# Mutating an antibody Fv against a Burkholderiales excisionase

The target was excisionase from Burkholderiales: MSKRVKLLDWAERHFDPVPSLWTLRRLVRDGKIEPKPVKVGKCYYVQEDARPIDHNQRQTLLDRVRARKAA

The starting Fv, numbered sequentially along each chain: VH: QVQLQQSGPELVRPGVSVKISCKGSGYNFTDYEMHWVKQSHAKSLEWIGVFLTFDDSTNYNQKFKGRATMTVDKSSSTAYMELARLTSEDSAIYYCARSVRIYFGLTGMGYWGQGTSVTVSS VL: DIVLTQSPASLAVSLGQRATISCRASESVIEVFGSPMNWFQQKPGQPPKLLISAASRLQSGVPARFIGSGSGTDFSLNIHPVEEDDTAMYFCQQFLNGRATFGGGTKLEIK

In silico complex, binder last:
């Protein structure tokens, strides 16, 4: 079972460059991280192997970044 | 239709506080960010801060941190901005502005209130 | 804070010609998903109106003659052909890392 980590710690393993915390909170709001992060207190926690998703269905920078960082 | 209705004009003396309201309608209040913007001299725009209504996160312009306080009342879909210890330099029009979703994590200020005039006079 | 320097401060352009407004940032305005640079139009007595987001994305209901471009530190708004209704103030605005700043504004007049 994948452990959960803080949202920024997850992002540091999956993106280069790392999105700002404000951008990551928008991604949580918009359902762009699967499985969905959970909020505990003031912090979001996310499964270590969670993946960012893009509903646009076109090749994106996100897909290339995700491929380079492989969870 | 998305509408942002701000409270009416304020005429106040130096040293007091003012609290401006911004009622949002025509959308789900927690799906978008709310910004506050000051416009002095009819030209100069200054960003005050942003409130992410989804999780109550805030970022403030450092110039206003400690004087400006942004809050929301989700039950009435209303955002508030309170500015303390007013001086004549705070005389301006204050806007609320709701975000739009542009692209994966990007945004803009797509809907604006009508503005609230604040005049600080001795 | 990222300082945005607009130029020119004002310009007058003949009807039907091209207007070009420059916005230079003191730091690179790039995030992993794009450039968070926006352009606004403001007419007297009205709030600002969003024209362009993400450097080049046209906001719904805005005419295609408004063209945003640029990346990094250098951005521009081009208006071609310029129409009478384009007389206004124009502002660039960046929103990198959840913190916004505005340019000083550019006044466009039609000759």
């Amino acid at each position: 079972m994948s452990k959960r980590v803080k949202l920024l710690d997850w992002a540091e393993r999956h993106f280069d460059p790392v999105p700002s915390l404000w951008t990551l909170r928008r991604l949580v709001r918009d359902g762009k991280i699967e499985p969905k992060p959970v909020k505990v207190g003031k912090c979001y926690y996310v499964q270590e192997d969670a993946r960012p998703i893009d509903h646009n269905q076109r090749q994106t920078l996100l897909d290339r970044v995700r491929a380079r960082k492989a969870a | 239709q998305v509408q942002l209705q701000q409270s009416g004009p304020e005429l106040v003396r130096p040293g007091v506080s003012v609290k401006i309201s911004c009622k949002g309608s025509g959308y789900n209040f927690t799906d978008y960010e709310m910004h506050w913007v000051k416009q002095s001299h009819a030209k100069s725009l200054e960003w005050i801060g942003v409130f992410l209504t989804f999780d109550d996160s805030t970022n403030y312009n450092q110039k206003f941190k400690g004087r400006a306080t942004m809050t929301v009342d989700k039950s009435s879909s209303t955002a508030y901005m309170e500015l303390a210890r007013l001086t004549s330099e705070d005389s301006a029009i204050y806007y609320c502005a709701r975000s739009v979703r542009i692209y994966f994590g990007l945004t803009g200020m797509g809907y604006w209130g009508q503005g609230t005039s604040v005049t600080v006079s001795s | 804070d990222i300082v945005l320097t607009q130029s020119p401060a004002s310009l007058a352009v003949s009807l039907g010609q091209r207007a070009t407004i420059s916005c230079r940032a003191s730091e690179s305005v790039i995030e992993v998903f794009g450039s968070p640079m926006n352009w606004f139009q403001q007419k007297p007595g009205q709030p600002p109106k969003l024209l362009i987001s993400a450097a080049s994305r046209l906001q719904s209901g805005v005419p295609a003659r408004f063209i945003g471009s640029g990346s990094g530190t250098d951005f521009s708004l081009n208006i071609h052909p310029v129409e009478e209704d384009d007389t206004a103030m124009y502002f660039c605005q960046q929103f990198l890392n959840g913190r916004a700043t505005f340019g000083g504004g550019t006044k466009l007049e039609i000759k």

None of these binders was made or assayed, so every structure and binding effect is a computed prediction.

## 1. Heavy-chain D31F/L52D

Heavy-chain D31, in CDR-H1, only grazed target R29, while L52, in CDR-H2, lay against target W22, R25 and R29. The double mutant ranked far worse than the starting design, which remained the reference. No reliable pose emerged. Losing leucine's nonpolar surface beside the tryptophan may have hurt, but the two mutations were not separated.

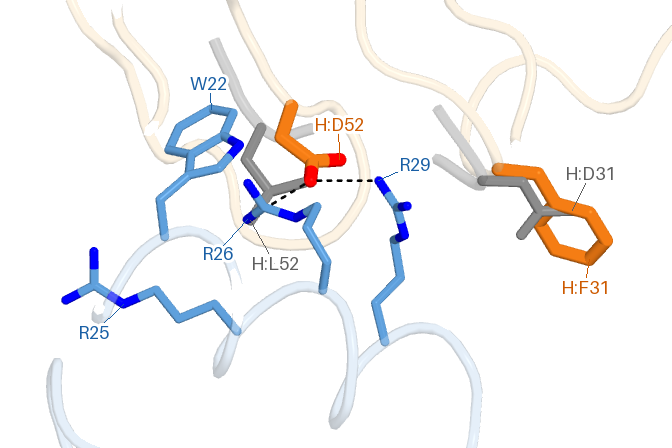
Heavy-chain L52D and D31F near target W22, R25, R26 and R29, with old side chains gray, new ones orange and target residues blue. In every panel, a dashed line is a polar contact in that particular model; the text follows the consensus of the predictions, so the two can differ.

## 2. Heavy-chain D55I

In CDR-H2, heavy-chain D55 formed a salt bridge with target R25, a backbone hydrogen bond with K39 and a hydrogen bond with Y44, against which it also rested. Isoleucine was predicted to diminish binding sharply. The complex could not be placed with confidence, probably because a hydrocarbon side chain supplies neither aspartate's charge nor its hydrogen-bond acceptors.

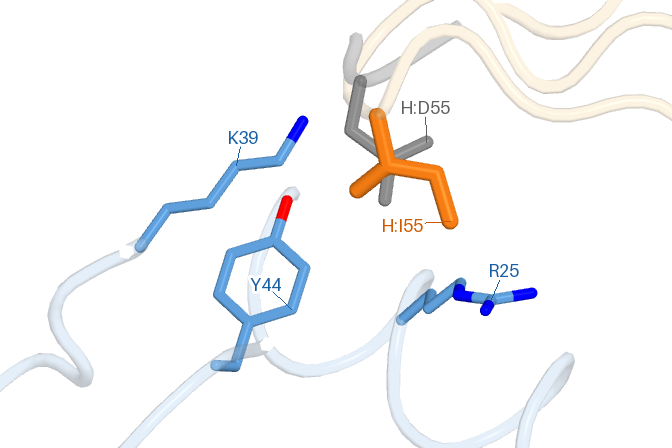
Heavy-chain D55I, overlaid on the earlier pose, with target R25, K39 and Y44.

## 3. Heavy-chain F104D

The ring of heavy-chain F104, in CDR-H3, sat against target L27, K32, I53 and D54. With aspartate there, the modelled interface improved, and this candidate became the reference. The new residue touched target L61 and formed salt bridges with K32 and R64. A polar side chain apparently suited this charged patch better, despite the like charge of target D54 nearby.

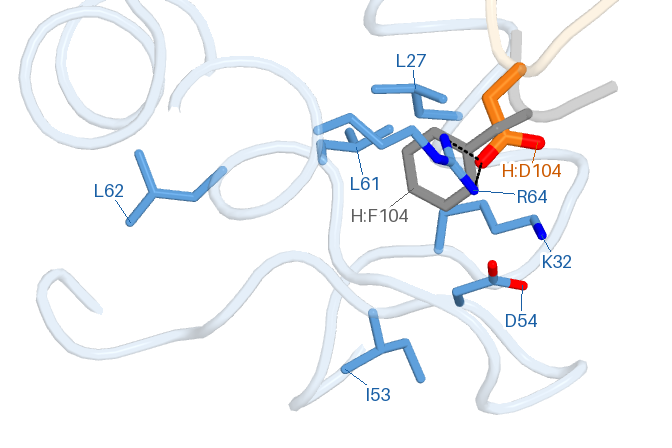
Heavy-chain F104D among target L27, K32, I53, D54, L61 and R64.

## 4. Heavy-chain D104E

This mutation lengthened heavy-chain D104, the partner of target K32 and R64, by one methylene. The ranking hardly moved, and aspartate stayed. Glutamate kept the contacts with target R64 and L61 but lost the bridge to K32, suggesting some latitude in how this position paired.

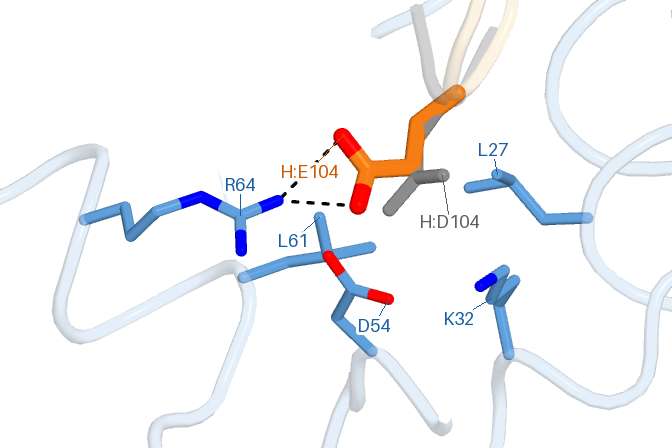
Heavy-chain D104E with target K32, D54, L61 and R64.

## 5. Heavy-chain D31E

In the reference, heavy-chain D31 now made a backbone hydrogen bond with target R29. The glutamate candidate ranked worse. It only brushed that arginine, and heavy-chain D104 lost its bridge to target R64. Since the charge was unchanged, the extra length may have disturbed how the loop sat.

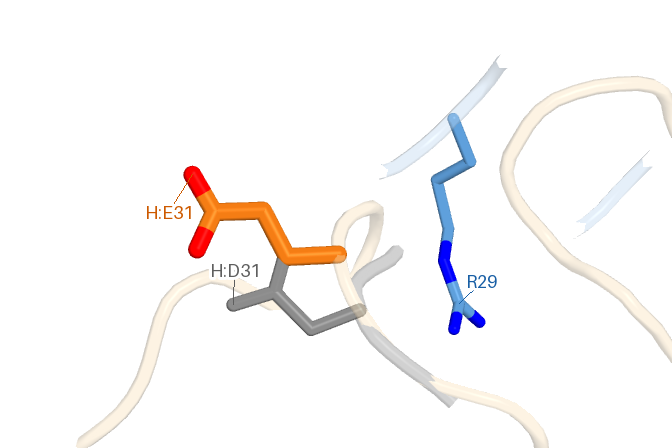
Heavy-chain D31E beside target R29.

## 6. Heavy-chain Y32W/F54N and light-chain V32T

Heavy-chain Y32 skimmed target R29, and heavy-chain F54 covered target V28 and R29. Light-chain V32, in CDR-L1, met target F15, P17, P19 and V65. The modelled interface deteriorated badly.

Tryptophan added no contact, asparagine lost target V28, and threonine gave up F15 and V65 while hydrogen-bonding to the P17 backbone. Heavy-chain polar links to target W22, R25 and R64 also disappeared. Making two nonpolar contact residues polar was a plausible cause, though no mutation was isolated.

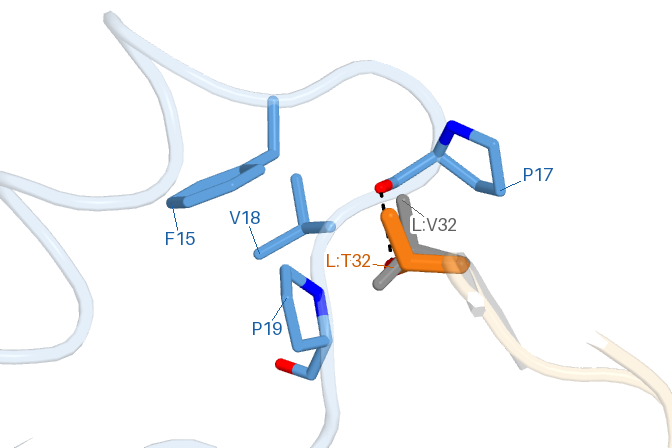
Light-chain V32T, with the old binder overlaid on the new pose, near target F15, P17, V18 and P19.

## 7. Heavy-chain R101K and light-chain V32F

Heavy-chain R101, in CDR-H3, leaned on target D30 and paired with its charge, close to target R29. Light-chain V32 still faced target F15, P17, P19 and V65. Together the mutations were predicted to boost binding, and both entered the reference.

Lysine kept the salt bridge, while phenylalanine lay across target F15, D16 and P19. The ring may have covered this loop better, but the credit belonged to the pair. Heavy-chain D104 lost its bridge to target R64, which therefore seemed dispensable.

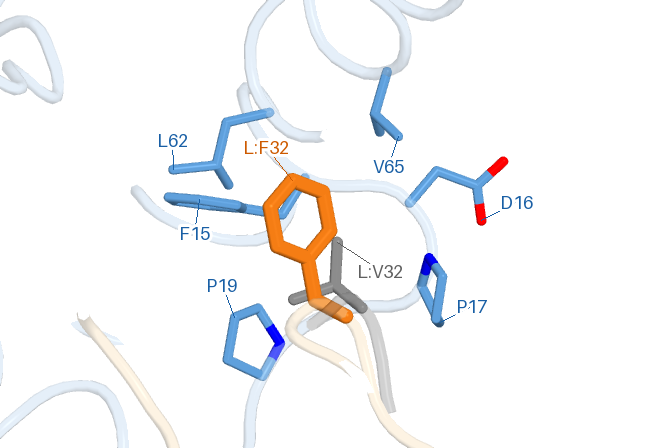
Light-chain V32F with target F15, D16, P17, P19 and V65.

## 8. Heavy-chain F54V/L106F and light-chain F32Y

Heavy-chain F54 contacted target V28 and R29, heavy-chain L106 scarcely reached target R26, and light-chain F32 covered target F15, D16 and P19. This candidate ranked far worse. Valine lost target V28, the new phenylalanine found no stable partner, and tyrosine added target P17. The smaller side chain at heavy-chain 54 was one suspect, although extra bulk in CDR-H3 could also have mattered.

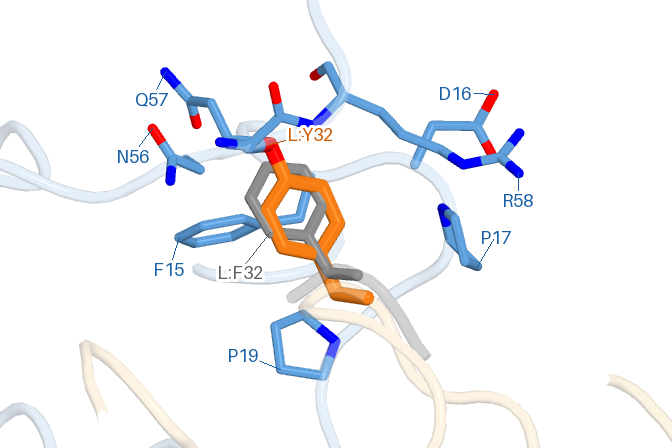
Light-chain F32Y beside target F15, D16, P17 and P19.

## 9. Heavy-chain D55I/Y103T and light-chain N97D

Heavy-chain D55 hydrogen-bonded with target K39 and Y44, heavy-chain Y103 grazed target R58, and light-chain N97, in CDR-L3, rested on target S20. Predicted binding diminished greatly, and no dependable pose was found. D55I had done the same alone, making it the likeliest cause.

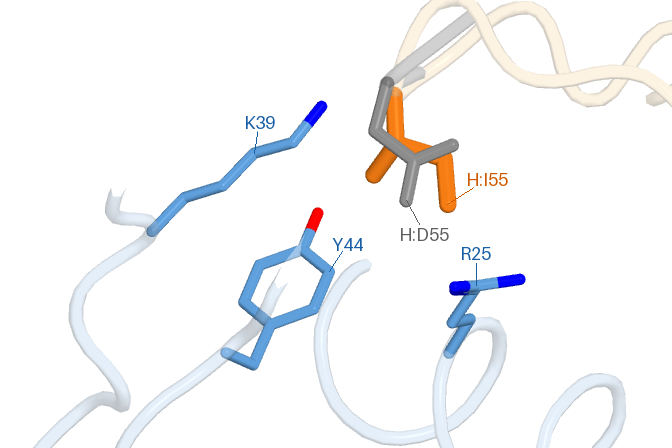
Heavy-chain D55I, superposed on the earlier pose, near target R25, K39 and Y44.

## 10. Light-chain N97D

Here only light-chain N97, the neighbour of target S20, was mutated. The candidate ranked about level with the reference and was not kept. Aspartate preserved the serine contact, and light-chain F32 picked up target P17. The site seemed to accept either an amide or an acid of this size.

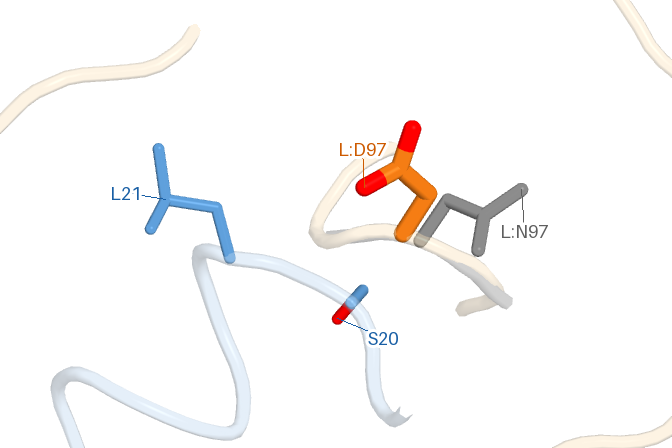
Light-chain N97D next to target S20 and L21.

## 11. Light-chain F33Y

Light-chain F33, in CDR-L1, nestled against target P19, T23 and L27. Adding a hydroxyl left predicted binding essentially unchanged, so phenylalanine stayed. Tyrosine lost the proline but held the two helical residues, which suggested that the shared ring did most of the work.

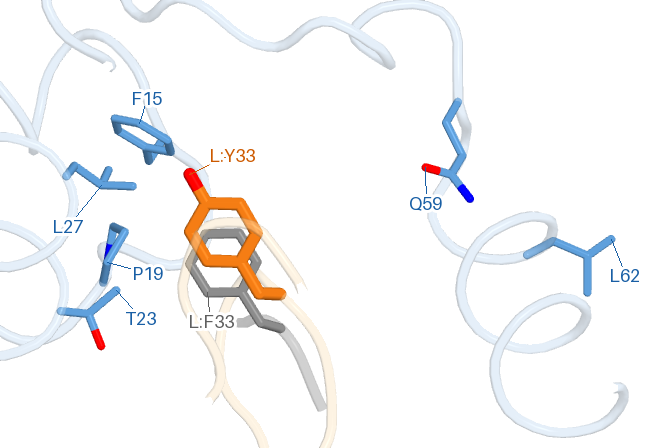
Light-chain F33Y with target F15, P19, T23 and L27.

## 12. Heavy-chain D104S/G105E and light-chain F32Y

Heavy-chain D104 bridged to target K32, heavy-chain G105 made a backbone hydrogen bond with target R26, and light-chain F32 met target F15, D16 and P19. The modelled interface neither improved nor deteriorated appreciably, and the reference stood.

Serine made only glancing contacts, glutamate retained the backbone bond, and tyrosine added target P17. Heavy-chain E33 no longer rested against target R26. Either the bridge to target K32 was worth little or the other mutations offset its loss.

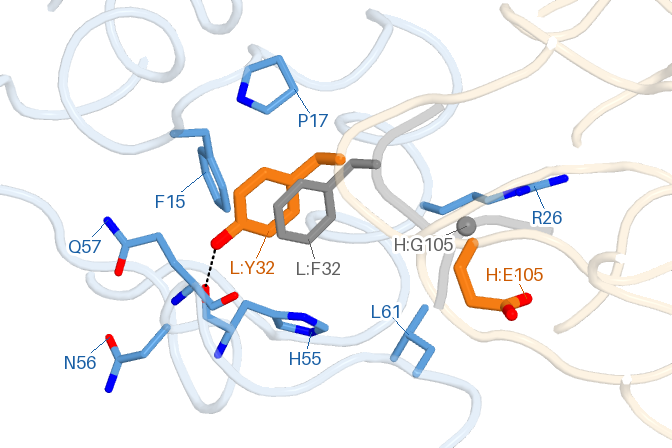
Light-chain F32Y and heavy-chain G105E with target F15, P17 and R26.

## 13. Heavy-chain G105Y/T107I and light-chain F95M

All three residues bordered target R26: heavy-chain G105 through its backbone bond, heavy-chain T107 by packing, and light-chain F95 through a faint contact that extended to target W22. The combination ranked much worse.

Tyrosine touched target L27 but lost the backbone bond, isoleucine stayed against R26, and methionine had no persistent contact. Heavy-chain E33 lost its packing against target R26, while heavy-chain D104 regained target R64. Disruption around R26 was a reasonable explanation, without singling out one mutation.

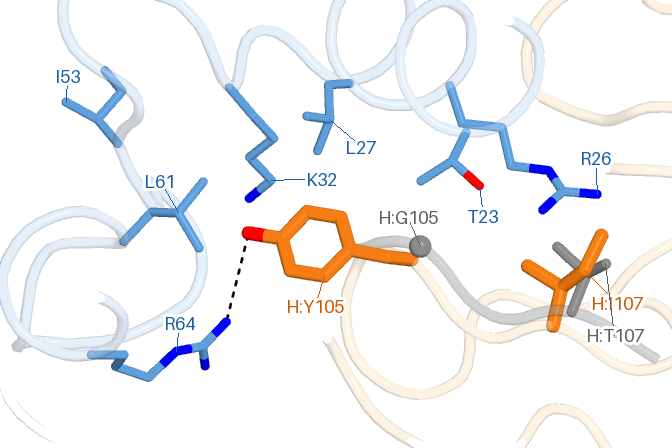
Heavy-chain G105Y/T107I near target T23, R26, L27 and K32.

## 14. Heavy-chain F51L

Heavy-chain F51, in CDR-H2, made only marginal contact with target W22. Leucine ranked about the same and was not adopted. It remained just as peripheral, which probably explained the tolerance. Elsewhere, heavy-chain T107 gained a hydrogen bond to target R26, and heavy-chain F54 slipped off target V28.

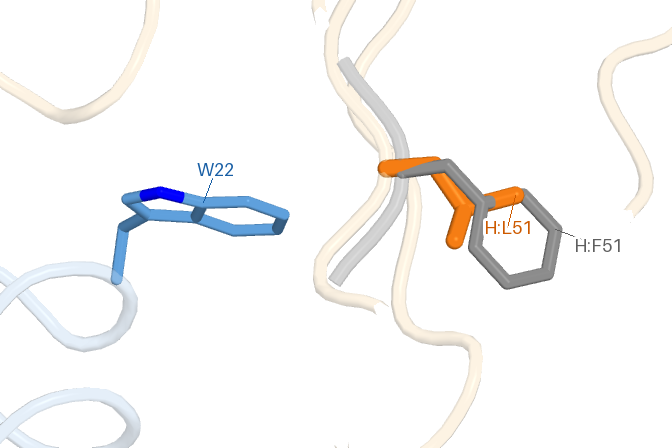
Heavy-chain F51L beside target W22.

## 15. Light-chain F33W

Tryptophan replaced light-chain F33 against target P19, T23 and L27. Predicted binding held steady, leaving the reference as it was. The larger ring kept those contacts and reached target F15, so additional aromatic surface appeared to be accommodated without benefit.

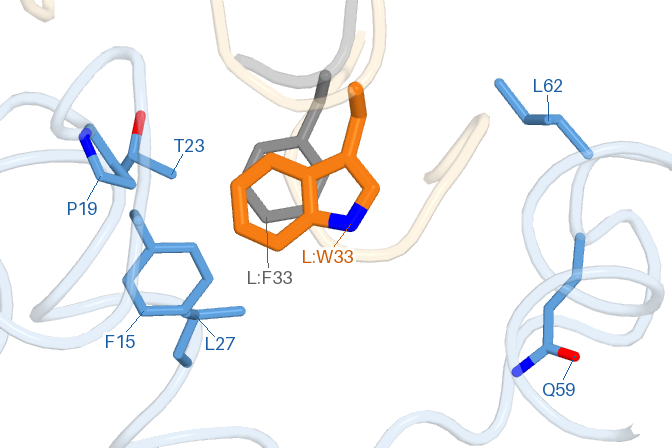
Light-chain F33W among target F15, P19, T23 and L27.

## 16. Heavy-chain D55Y/T58V/D104E

On the heavy chain, D55 bonded with target K39 and Y44, T58 brushed target W22, and D104 paired with target K32. The modelled interface deteriorated severely, leaving no trustworthy pose. D104E had been neutral in an earlier reference, so suspicion fell again on the loss of D55, although T58V was never tested alone.

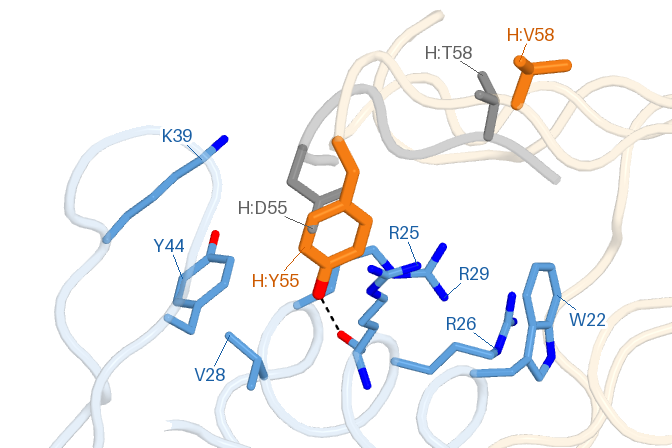
Heavy-chain D55Y/T58V with target W22, R25, K39 and Y44.

## 17. Heavy-chain F54L/S57Q

Within CDR-H2, heavy-chain F54 lay on target V28 and R29, and heavy-chain S57 on target W22 and R25. These mutations were predicted to diminish binding substantially. With no credible pose, contacts could not explain the result. Glutamine may have crowded the helix, or leucine may have been a poor substitute for a flat ring against arginine.

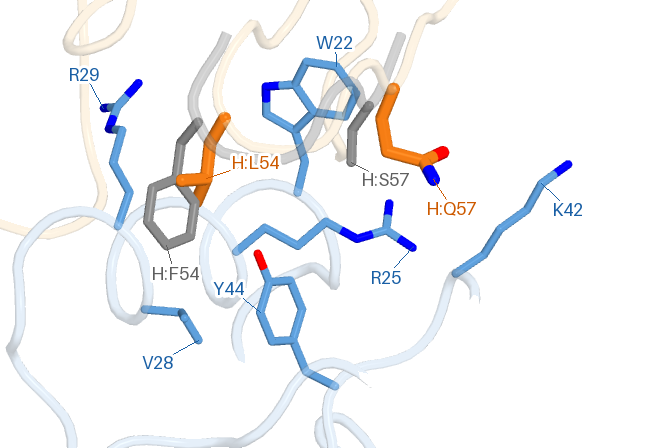
Heavy-chain F54L/S57Q near target W22, R25, V28 and R29.

## 18. Heavy-chain L52M and light-chain M37L/N97D

Heavy-chain L52 touched target W22, R25 and R29. Light-chain M37 had no lasting target contact, and light-chain N97 met target S20. The candidate ranked better, and all three mutations were kept.

Methionine contacted target W22, R25 and R26, while contacts at the two light-chain sites were unchanged. Heavy-chain E33 gained packing against target W22, heavy-chain T107 hydrogen-bonded to target R26, and light-chain F32 reached target P17, although heavy-chain F54 lost target V28. Flexible methionine may have let the helix settle more snugly. N97D had been neutral alone, but an indirect effect of M37L could not be excluded.

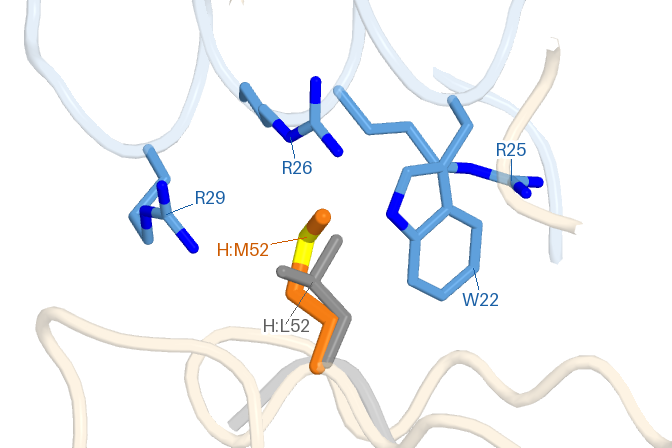
Heavy-chain L52M with target W22, R25, R26 and R29.

## The final design and what the predictions favored

Candidate 18 was the best overall, ranking far better than the start with a confidently modelled interface. It carried heavy-chain L52M/R101K/F104D and light-chain V32F/M37L/N97D.

Its sequence: VH: QVQLQQSGPELVRPGVSVKISCKGSGYNFTDYEMHWVKQSHAKSLEWIGVFMTFDDSTNYNQKFKGRATMTVDKSSSTAYMELARLTSEDSAIYYCARSVKIYDGLTGMGYWGQGTSVTVSS VL: DIVLTQSPASLAVSLGQRATISCRASESVIEFFGSPLNWFQQKPGQPPKLLISAASRLQSGVPARFIGSGSGTDFSLNIHPVEEDDTAMYFCQQFLDGRATFGGGTKLEIK

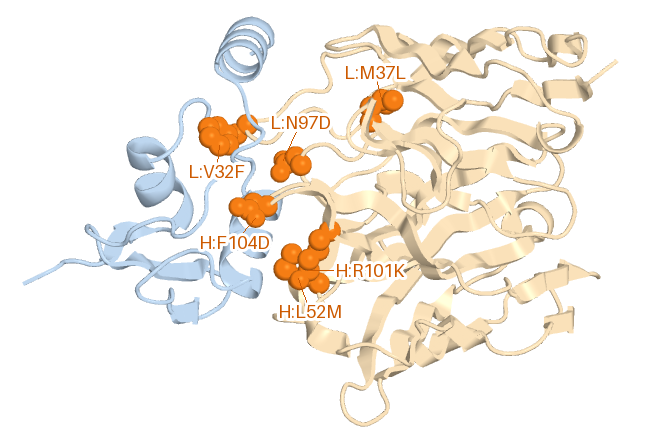
The final complex, with the target pale blue, the binder pale orange and side chains that differ from the start as orange spheres.

The predictions favored a binder built around the target helix spanning W22 to D30. Heavy-chain V50, M52, S57 and N59 surrounded target W22, while acidic heavy-chain E33 paired with target R26 and R29. Heavy-chain D31 hydrogen-bonded with target R29, and heavy-chain G105 and T107 with target R26. A basic residue at heavy-chain 101 matched target D30, and at heavy-chain 104 an acid was preferred to phenylalanine, though no particular salt bridge there appeared essential.

On the light chain, an aromatic residue at 32 suited the target loop from F15 to P19, with the caveat that it arrived alongside another mutation. Light-chain 33 accepted phenylalanine, tyrosine or tryptophan, and 97 accepted asparagine or aspartate.

The clearest thing to avoid was a hydrophobic or aromatic replacement for heavy-chain D55, the partner of target K39 and Y44. Lengthening heavy-chain D31 was also disfavored. Evidence from combined mutations, and therefore less certain, argued against removing the ring at heavy-chain 54, placing an acid at heavy-chain 52, or losing the backbone bond between heavy-chain 105 and target R26.